# Reading a minibinder's interface with a DUF4398 protein

An arginine reaches out from a helix studded with alanines, a long, charged side chain amid very small ones. It belongs to our target, a DUF4398 domain-containing protein from a Myxococcales bacterium. Every structure and outcome here is a model's prediction, and experiments might tell a different story.

The target sequence: MPRSCIALFVIAAVFGCKSQPSTPCEAVAQRALELFPPDGESAPEVRTTVTTACESEGWSPDARRCLADAADEDAYIECARNERLRRGDDLGGPDCEAVVAATERHGQLADAAARASSLRFCRVQSRAFKECVFAIPDDASEADFAQRYAQCRADESKRRRER

The starting binder, a three-helix design of 68 residues: SFGPYFYFVIDIIYDYKDLGLDLDGLDELIEREIERLRRRGVSEETVEQARAILQSVLDQVREERRRQ

Co-folded model of the target and the binder:
């Protein structure tokens, strides 16, 4: 056996870790697109934001594996929720059924699939977001609700980034 | 109603700003969402409301980037 082959074996044995290589952020983004397919018109932007956030925010190796291996939408959401909780985010506040009911009463949910998506989304949102939605007046018009709800989303996105 | 993709577009715009990504091309993202709303049969009044909100978000994000 050549000595160069022996050196490669020694190096591999020294670095032979029991753990697998870290799940790449691209795999996290690919799973998101498989489970939450935008129509094809926003897929590049979703891939870019998920990959970039995963890398720049240093999502934990466990979270990346959990997200990339998620079998369905609910599993993916639980992975994301658990990572936010690990980071110390406050995901308490009003019950998501109540938050989604407010959204539904203001005509924001076209069908049962939209309602289910809204429930899943709510599970990863902070107390501040849920309280923001609840602060929208009950007598708000459909358009006024939508504008105020959009602001709640913007504030939550900023809050998620600012940890 | 605007639907869940409308709010994804808002999230994407803020994410692009916060992640330091190039904001060029986000006008096209807005127009793609507007076209999606039209294909779903959303009224022109609602389409214009959606456009106003999305454009306001993008204008705000561009202004914030300029100040940094």
């Amino acid at each position: 056996m050549p000595r160069s082959c022996i050196a490669l074996f020694v190096i591999a044995a020294v670095f032979g870790c029991k753990s697998q290589p870290s799940t790449p952020c691209e795999a996290v983004a690919q799973r998101a697109l498989e489970l939450f397919p935008p129509d094809g018109e926003s897929a590049p932007e979703v891939r870019t934001t998920v990959t970039t956030a995963c890398e720049s925010e240093g999502w934990s190796p466990d979270a990346r594996r959990c997200l990339a291996d998620a079998a369905d939408e609910d599993a993916y959401i639980e992975c994301a929720r658990n990572e936010r909780l690990r980071r110390g985010d406050d995901l308490g506040g009003p019950d998501c059924e109540a938050v989604v009911a407010a959204t539904e009463r203001h005509g924001q949910l076209a069908d049962a699939a939209a309602r289910a998506s809204s429930l899943r989304f709510c599970r990863v949102q902070s107390r501040a977001f849920k309280e923001c939605v609840f602060a929208i007046p009950d007598d708000a018009s459909e358009a006024d609700f939508a504008q105020r709800y959009a602001q709640c989303r913007a504030d939550e996105s900023k809050r998620r980034r600012e940890r | 109603s605007f639907g869940p993709y409308f709010y994804f577009v808002i999230d994407i715009i803020y994410d692009y700003k916060d992640l330091g990504l190039d904001l060029d091309g986000l006008d096209e993202l807005i127009e793609r969402e507007i076209e999606r709303l039209r294909r779903r049969g959303v009224s022109e009044e609602t389409v214009e409301q959606a456009r106003a909100i999305l454009q306001s978000v993008l204008d705000q994000v561009r202004e914030e980037r300029r100040r940094q």

That arginine is target R153. The binder lays its first helix across two target helices, one carrying R153 and the other E45 and T49. Each variant is built from the best design so far, the incumbent, and compared with it.

## The first helix and its flanks

Binder Y5 rests on target P37 and P38 and hydrogen-bonds to the P37 backbone, while binder D18 leans on target R161. Do Y5I and D18N compromise recognition? No, predicted recognition is about the same, and the starting design stays. I5 only grazes target G40, and N18 brushes target S157, K158 and R161. Neither original contact seems essential.

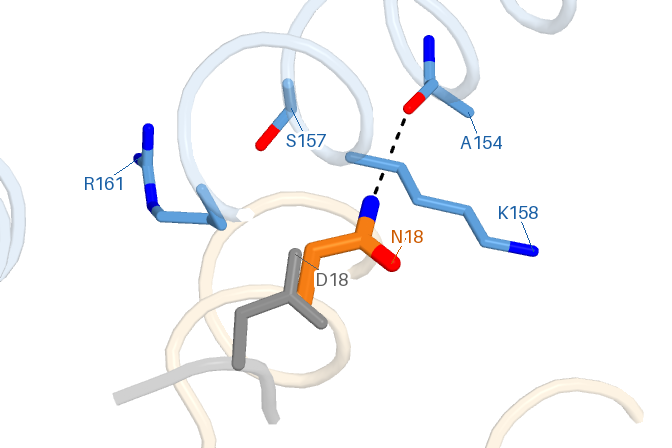
D18N near target A154, S157, K158 and R161, with the old side chain gray, the new one orange and target residues blue. Each close-up shows one of several predicted models, with close polar atoms joined by dashes; the text follows the consensus of the predictions, so the two can differ.

Binder L21, in a loop, sits against target T48. Would pairing L21F with Y5V, at the proline contact, make predicted binding weaker or stronger? Much weaker, the model predicts. No reliable pose emerges. Since isoleucine is tolerated at position 5, the bulky ring at 21 is the likelier culprit, though neither mutation is tested alone.

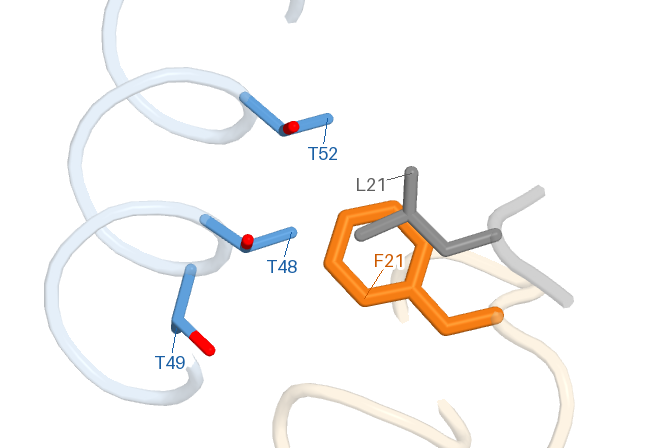
L21F beside target T48, T49 and T52.

Binder I53, on the third helix, touches target Q147. Is I53L, with Y5L replacing the same tyrosine, an improvement? No, it is computed to be on par, so the incumbent stays. L5 meets target D39, and L53 keeps Q147 while adding target A146. Leucine appears to be an adequate substitute at both positions.

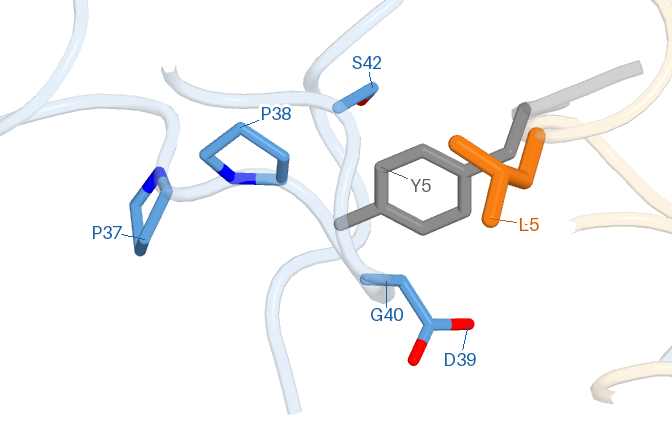
Y5L beside target P37, P38, D39, G40 and S42.

On the second helix, binder L29 lies against target E45, and binder R39 forms a salt bridge with target E41. Do L29D and R39P bring a predicted gain of affinity? No, expected affinity falls sharply. The binder finds no convincing placement. Aspartate probably repels E45, while proline removes a positive charge and may distort the helix.

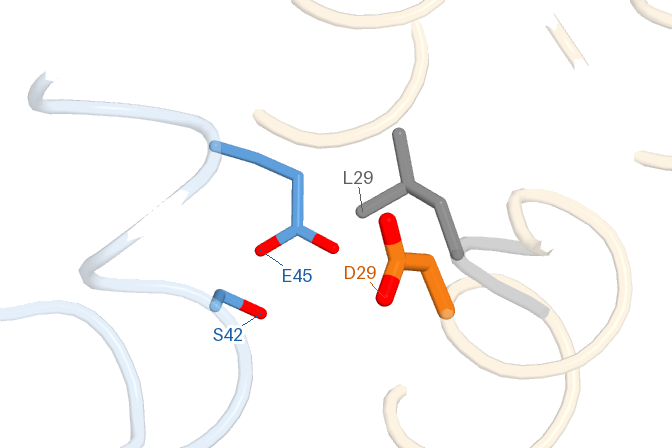
L29D near target S42 and E45.

## The threonine patch

Binder L19 covers target T49, T52 and A53, next to where binder L21 meets target T48. Do L19E and L21I affect binding? They seem to: predicted binding weakens. E19 retains only T52, and I21 has no stable partner. Threonine and alanine offer methyl groups, which plausibly suit leucine better than a carboxylate, but the change of shape at 21 may matter too.

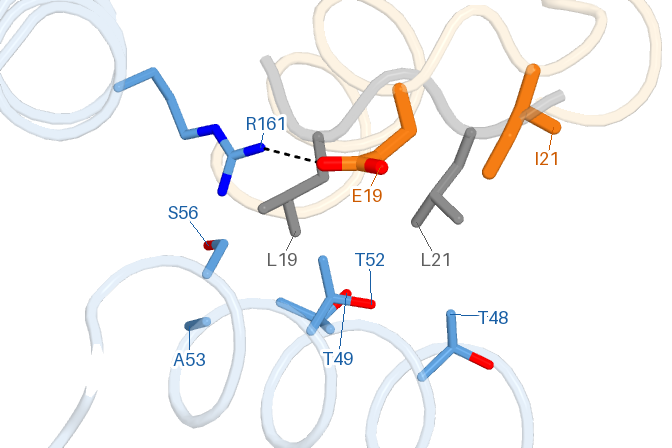
L19E and L21I beside target T48, T49, T52, A53, S56 and R161.

L19G strips the side chain from that patch, and I53Y puts a ring where isoleucine met target Q147. True or false: together they boost predicted affinity? False; modelled affinity goes down. The pose is too uncertain to read. Glycine gives up packing and tends to destabilize helices, and tyrosine may crowd the third helix.

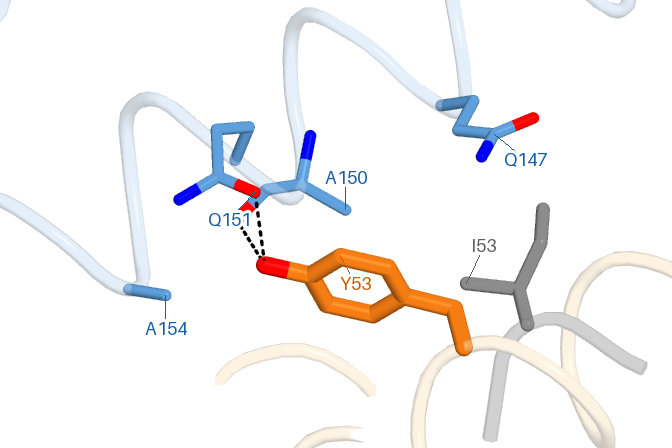
I53Y near target Q147, A150, Q151 and A154.

Binder S1 touches target Q108, binder Y16 lies on target E45 and T49, and binder D18 meets target R161. Do S1L, Y16S and D18E compromise recognition? Yes, according to the prediction. The binder shifts: L1 holds Q108 through a backbone hydrogen bond, E18 skims target S56, and S16 loses steady contact. Binder D15 and L19 also give up part of the patch, suggesting that the Y16 ring helped seat the helix.

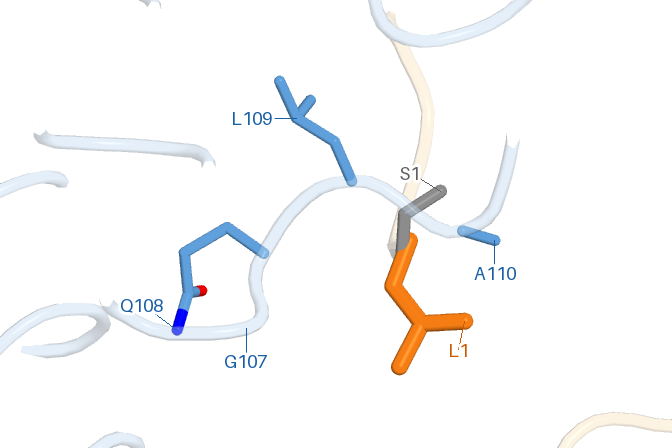
S1L near target G107, Q108, L109 and A110, with the old binder laid onto the new pose.

## The alanine-rich helix and the edges of the site

Binder Y14 rests on target A154, while binder S56 has no regular partner. Would Y14W with S56N make predicted binding weaker or stronger? Most likely stronger, the model predicts, and this variant becomes the incumbent. W14 stays on A154, N56 just reaches target Q147, and binder Y7 gains a backbone hydrogen bond with target R153. A broad ring may cover the small alanine well, but either mutation could be responsible.

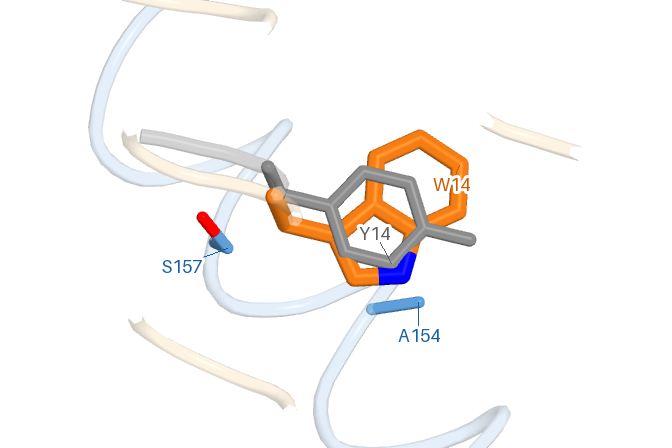
Y14W beside target A154 and S157.

Binder S1 now touches target Q108 and hydrogen-bonds to the target A110 backbone. Binder I12 meets target E45, and binder V47 has no lasting target contact. Is the S1G, I12T, V47L variant an improvement? No, it is a large predicted step backward. G1 bonds to the backbone of target G107, T12 still touches E45, and L47 remains out of contact. These modest changes do not explain so large a drop.

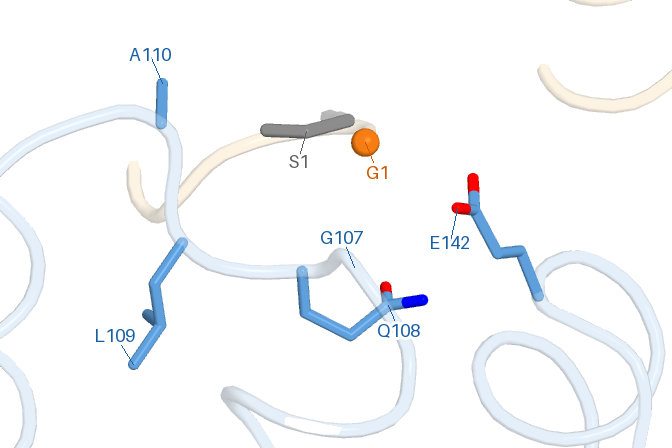
S1G near target G107, Q108, L109, A110 and E142.

Binder R32 hydrogen-bonds to the backbone of target E41 and forms a salt bridge with target E45, while binder R36 lies against target D39. Do R32H and R36K increase expected affinity? No, they reduce computed affinity. K36 makes a salt bridge with D39, but H32 only brushes D39 and E41. Histidine, shorter and mostly uncharged, is probably a poor match for this acidic edge.

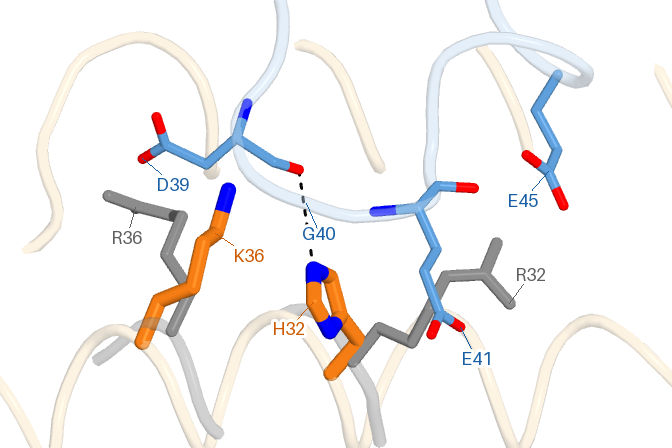
R32H and R36K beside target D39, G40, E41 and E45.

In the incumbent, W14 sits on target A154, L19 spans the threonine patch and target R161, and N56 grazes target Q147. Do W14Y, L19R and N56R affect binding? They seem to: modelled binding improves, making this the new incumbent. Y14 spreads over target A154, S157, K158 and R161, R56 settles against Q147, and R19 keeps only target T52. The gains at 14 and 56 may outweigh the reduced coverage at 19. Tyrosine's return suggests that tryptophan was not needed.

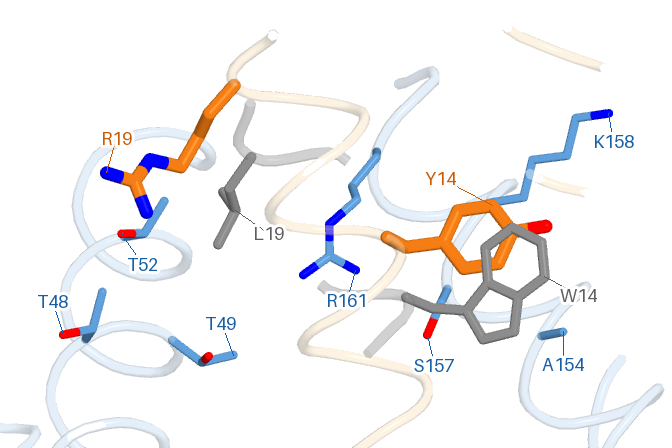
L19R and W14Y among target T48, T49, T52, A154, S157, K158 and R161.

Y14F removes the hydroxyl from that well-placed ring, and Q60E puts a charge on a binder residue that hydrogen-bonds to target Q151. True or false: this raises computed affinity? False; predicted affinity drops steeply. No dependable pose remains. Tyrosine and tryptophan can both donate a side-chain hydrogen bond, as can glutamine, so losing a donor at either position might matter.

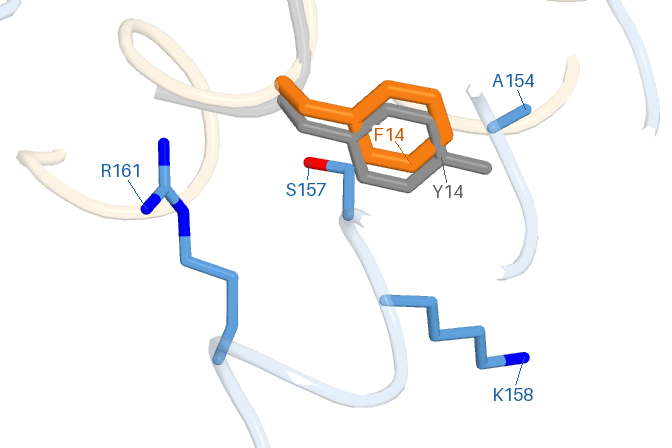
Y14F near target A154, S157, K158 and R161.

## The middle of the first helix and its supports

Binder I12 now touches target E45 and T49, while binder K17 makes no consistent contact. Do I12L and K17F compromise recognition? Yes, severely in the model. The complex has no trustworthy arrangement. Replacing a charged lysine with an oily ring is the more drastic change, but this variant cannot separate the two.

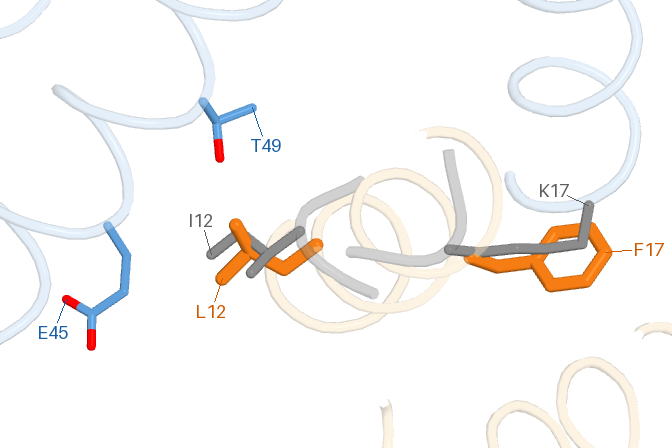
I12L and K17F, with target E45 and T49.

Binder F8 lies on target V46 and T49, I12 on target E45 and T49, and D15 on target T52. Would F8E, I12T and D15F make modelled binding weaker or stronger? Most likely weaker, by the prediction. The pose moves, with F15 covering target T49, T52 and A53, T12 keeping E45, and E8 hardly reaching target R153. The new ring apparently fails to make up for the nonpolar surface lost at 8 and 12.

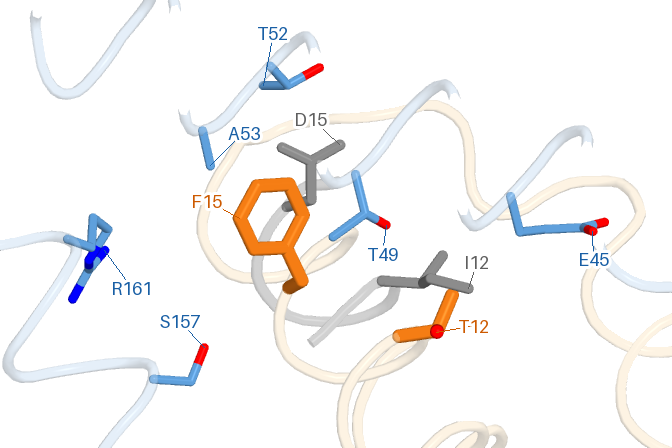
D15F and I12T beside target E45, T49, T52, A53, S157 and R161.

Binder I12 still meets target E45 and T49, and R19 reaches only target T52. Is I12L with R19L an improvement? Yes, a predicted improvement, and it becomes the incumbent. The binder resettles: L12 touches E45, L19 recovers target T49, T52 and A53, and binder F2 engages target E142. Leucine's fit to the methyl-rich patch is a plausible reason. Since I12L is tolerated here, K17F looks more responsible for the earlier loss.

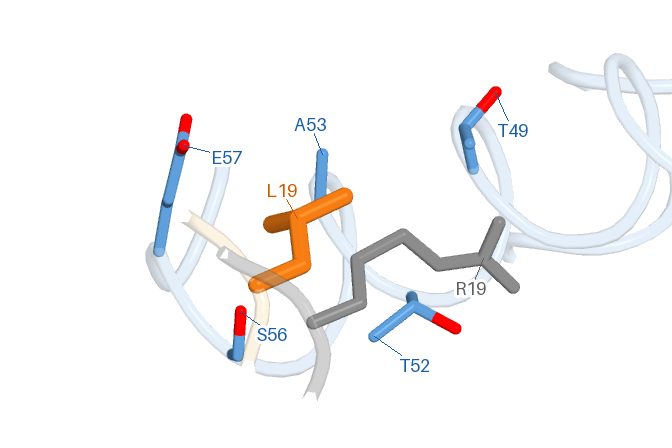
R19L near target T49, T52, A53, S56 and E57, with the old binder laid onto the new pose.

Binder I10 nestles against target Y149, A150 and R153, Y16 against target E45 and T49, and I53 against target A143 and Q147. Do I10W, Y16N and I53W bring a computed gain of affinity? No, expected affinity is far lower. The model cannot place the binder with confidence. The tryptophans may be too large, and asparagine, like serine before it, gives up the ring at 16.

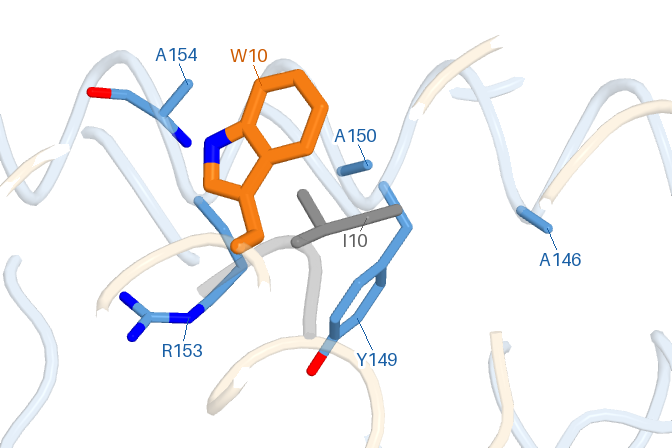
I10W near target A146, Y149, A150, R153 and A154.

Binder F2 covers target E142, A143 and A146, with a backbone hydrogen bond to E142, while R32 holds target E41 and E45. Do F2R and R32K affect binding? They seem to: predicted binding weakens greatly. K32 preserves the arginine's contacts, whereas R2 leaves its site and merely grazes target G107. That points toward the lost phenylalanine, whose ring suits the alanine surface.

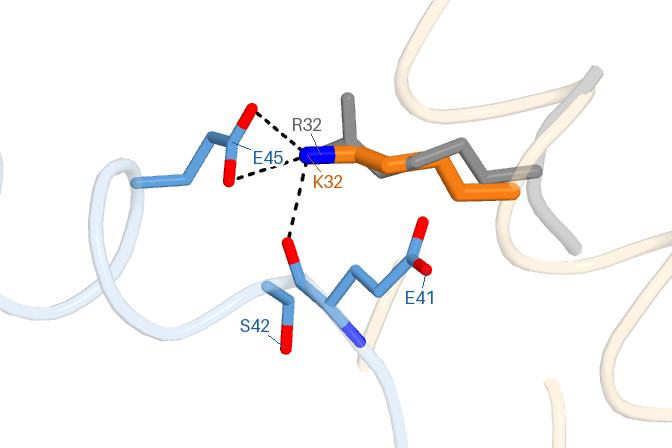
R32K beside target E41, S42 and E45.

## The whole interface

The best design overall comes from the I12L, R19L variant: SFGPYFYFVIDLIYDYKDLGLDLDGLDELIEREIERLRRRGVSEETVEQARAILQRVLDQVREERRRQ

Its interface is confidently modelled, and its predicted binding is far better than the starting design's. Because positions 14 and 19 return to their original residues, it differs from the start only by I12L and S56R. Neither is tested alone, and R56 has no steady target contact in the final pose, so the contacts do not fully explain the gain.

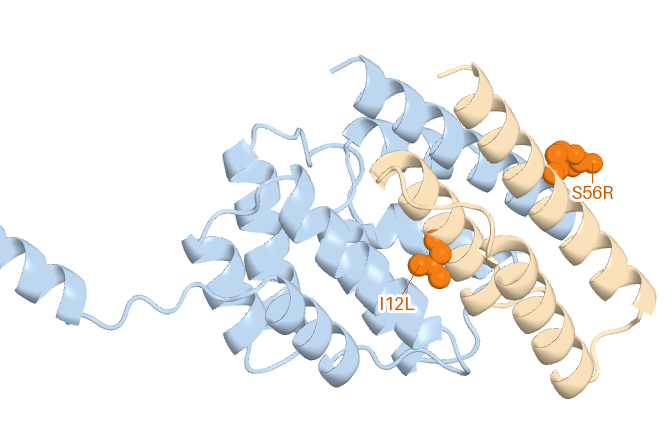
The final complex, with the target pale blue, the binder pale orange and side chains that differ from the start as orange spheres.

The predictions favor nonpolar cover for the target's small side chains. Binder F2 and Y7 lie on target A146, I10 on A150 and Y14 on A154. Across the site, binder F8 meets target V46, Y16 meets T49, and leucines at 19 and 21 cover the threonine patch. Charges complete the fit: binder D11 and D15 pair with target R153, D18 with R160, and R32 with E45.

Binder positions 5 and 18 tolerate some change, and 53 accepts leucine. The mutations come in groups, so the warnings are tentative. The predictions favor keeping the rings at 2, 8 and 16, a ring with a polar group at 14, and a long positive side chain at 32. They argue against added aromatic bulk at 10, 17, 21 and 53, threonine at 12, glycine or glutamate at 19, and a negative charge facing target E45.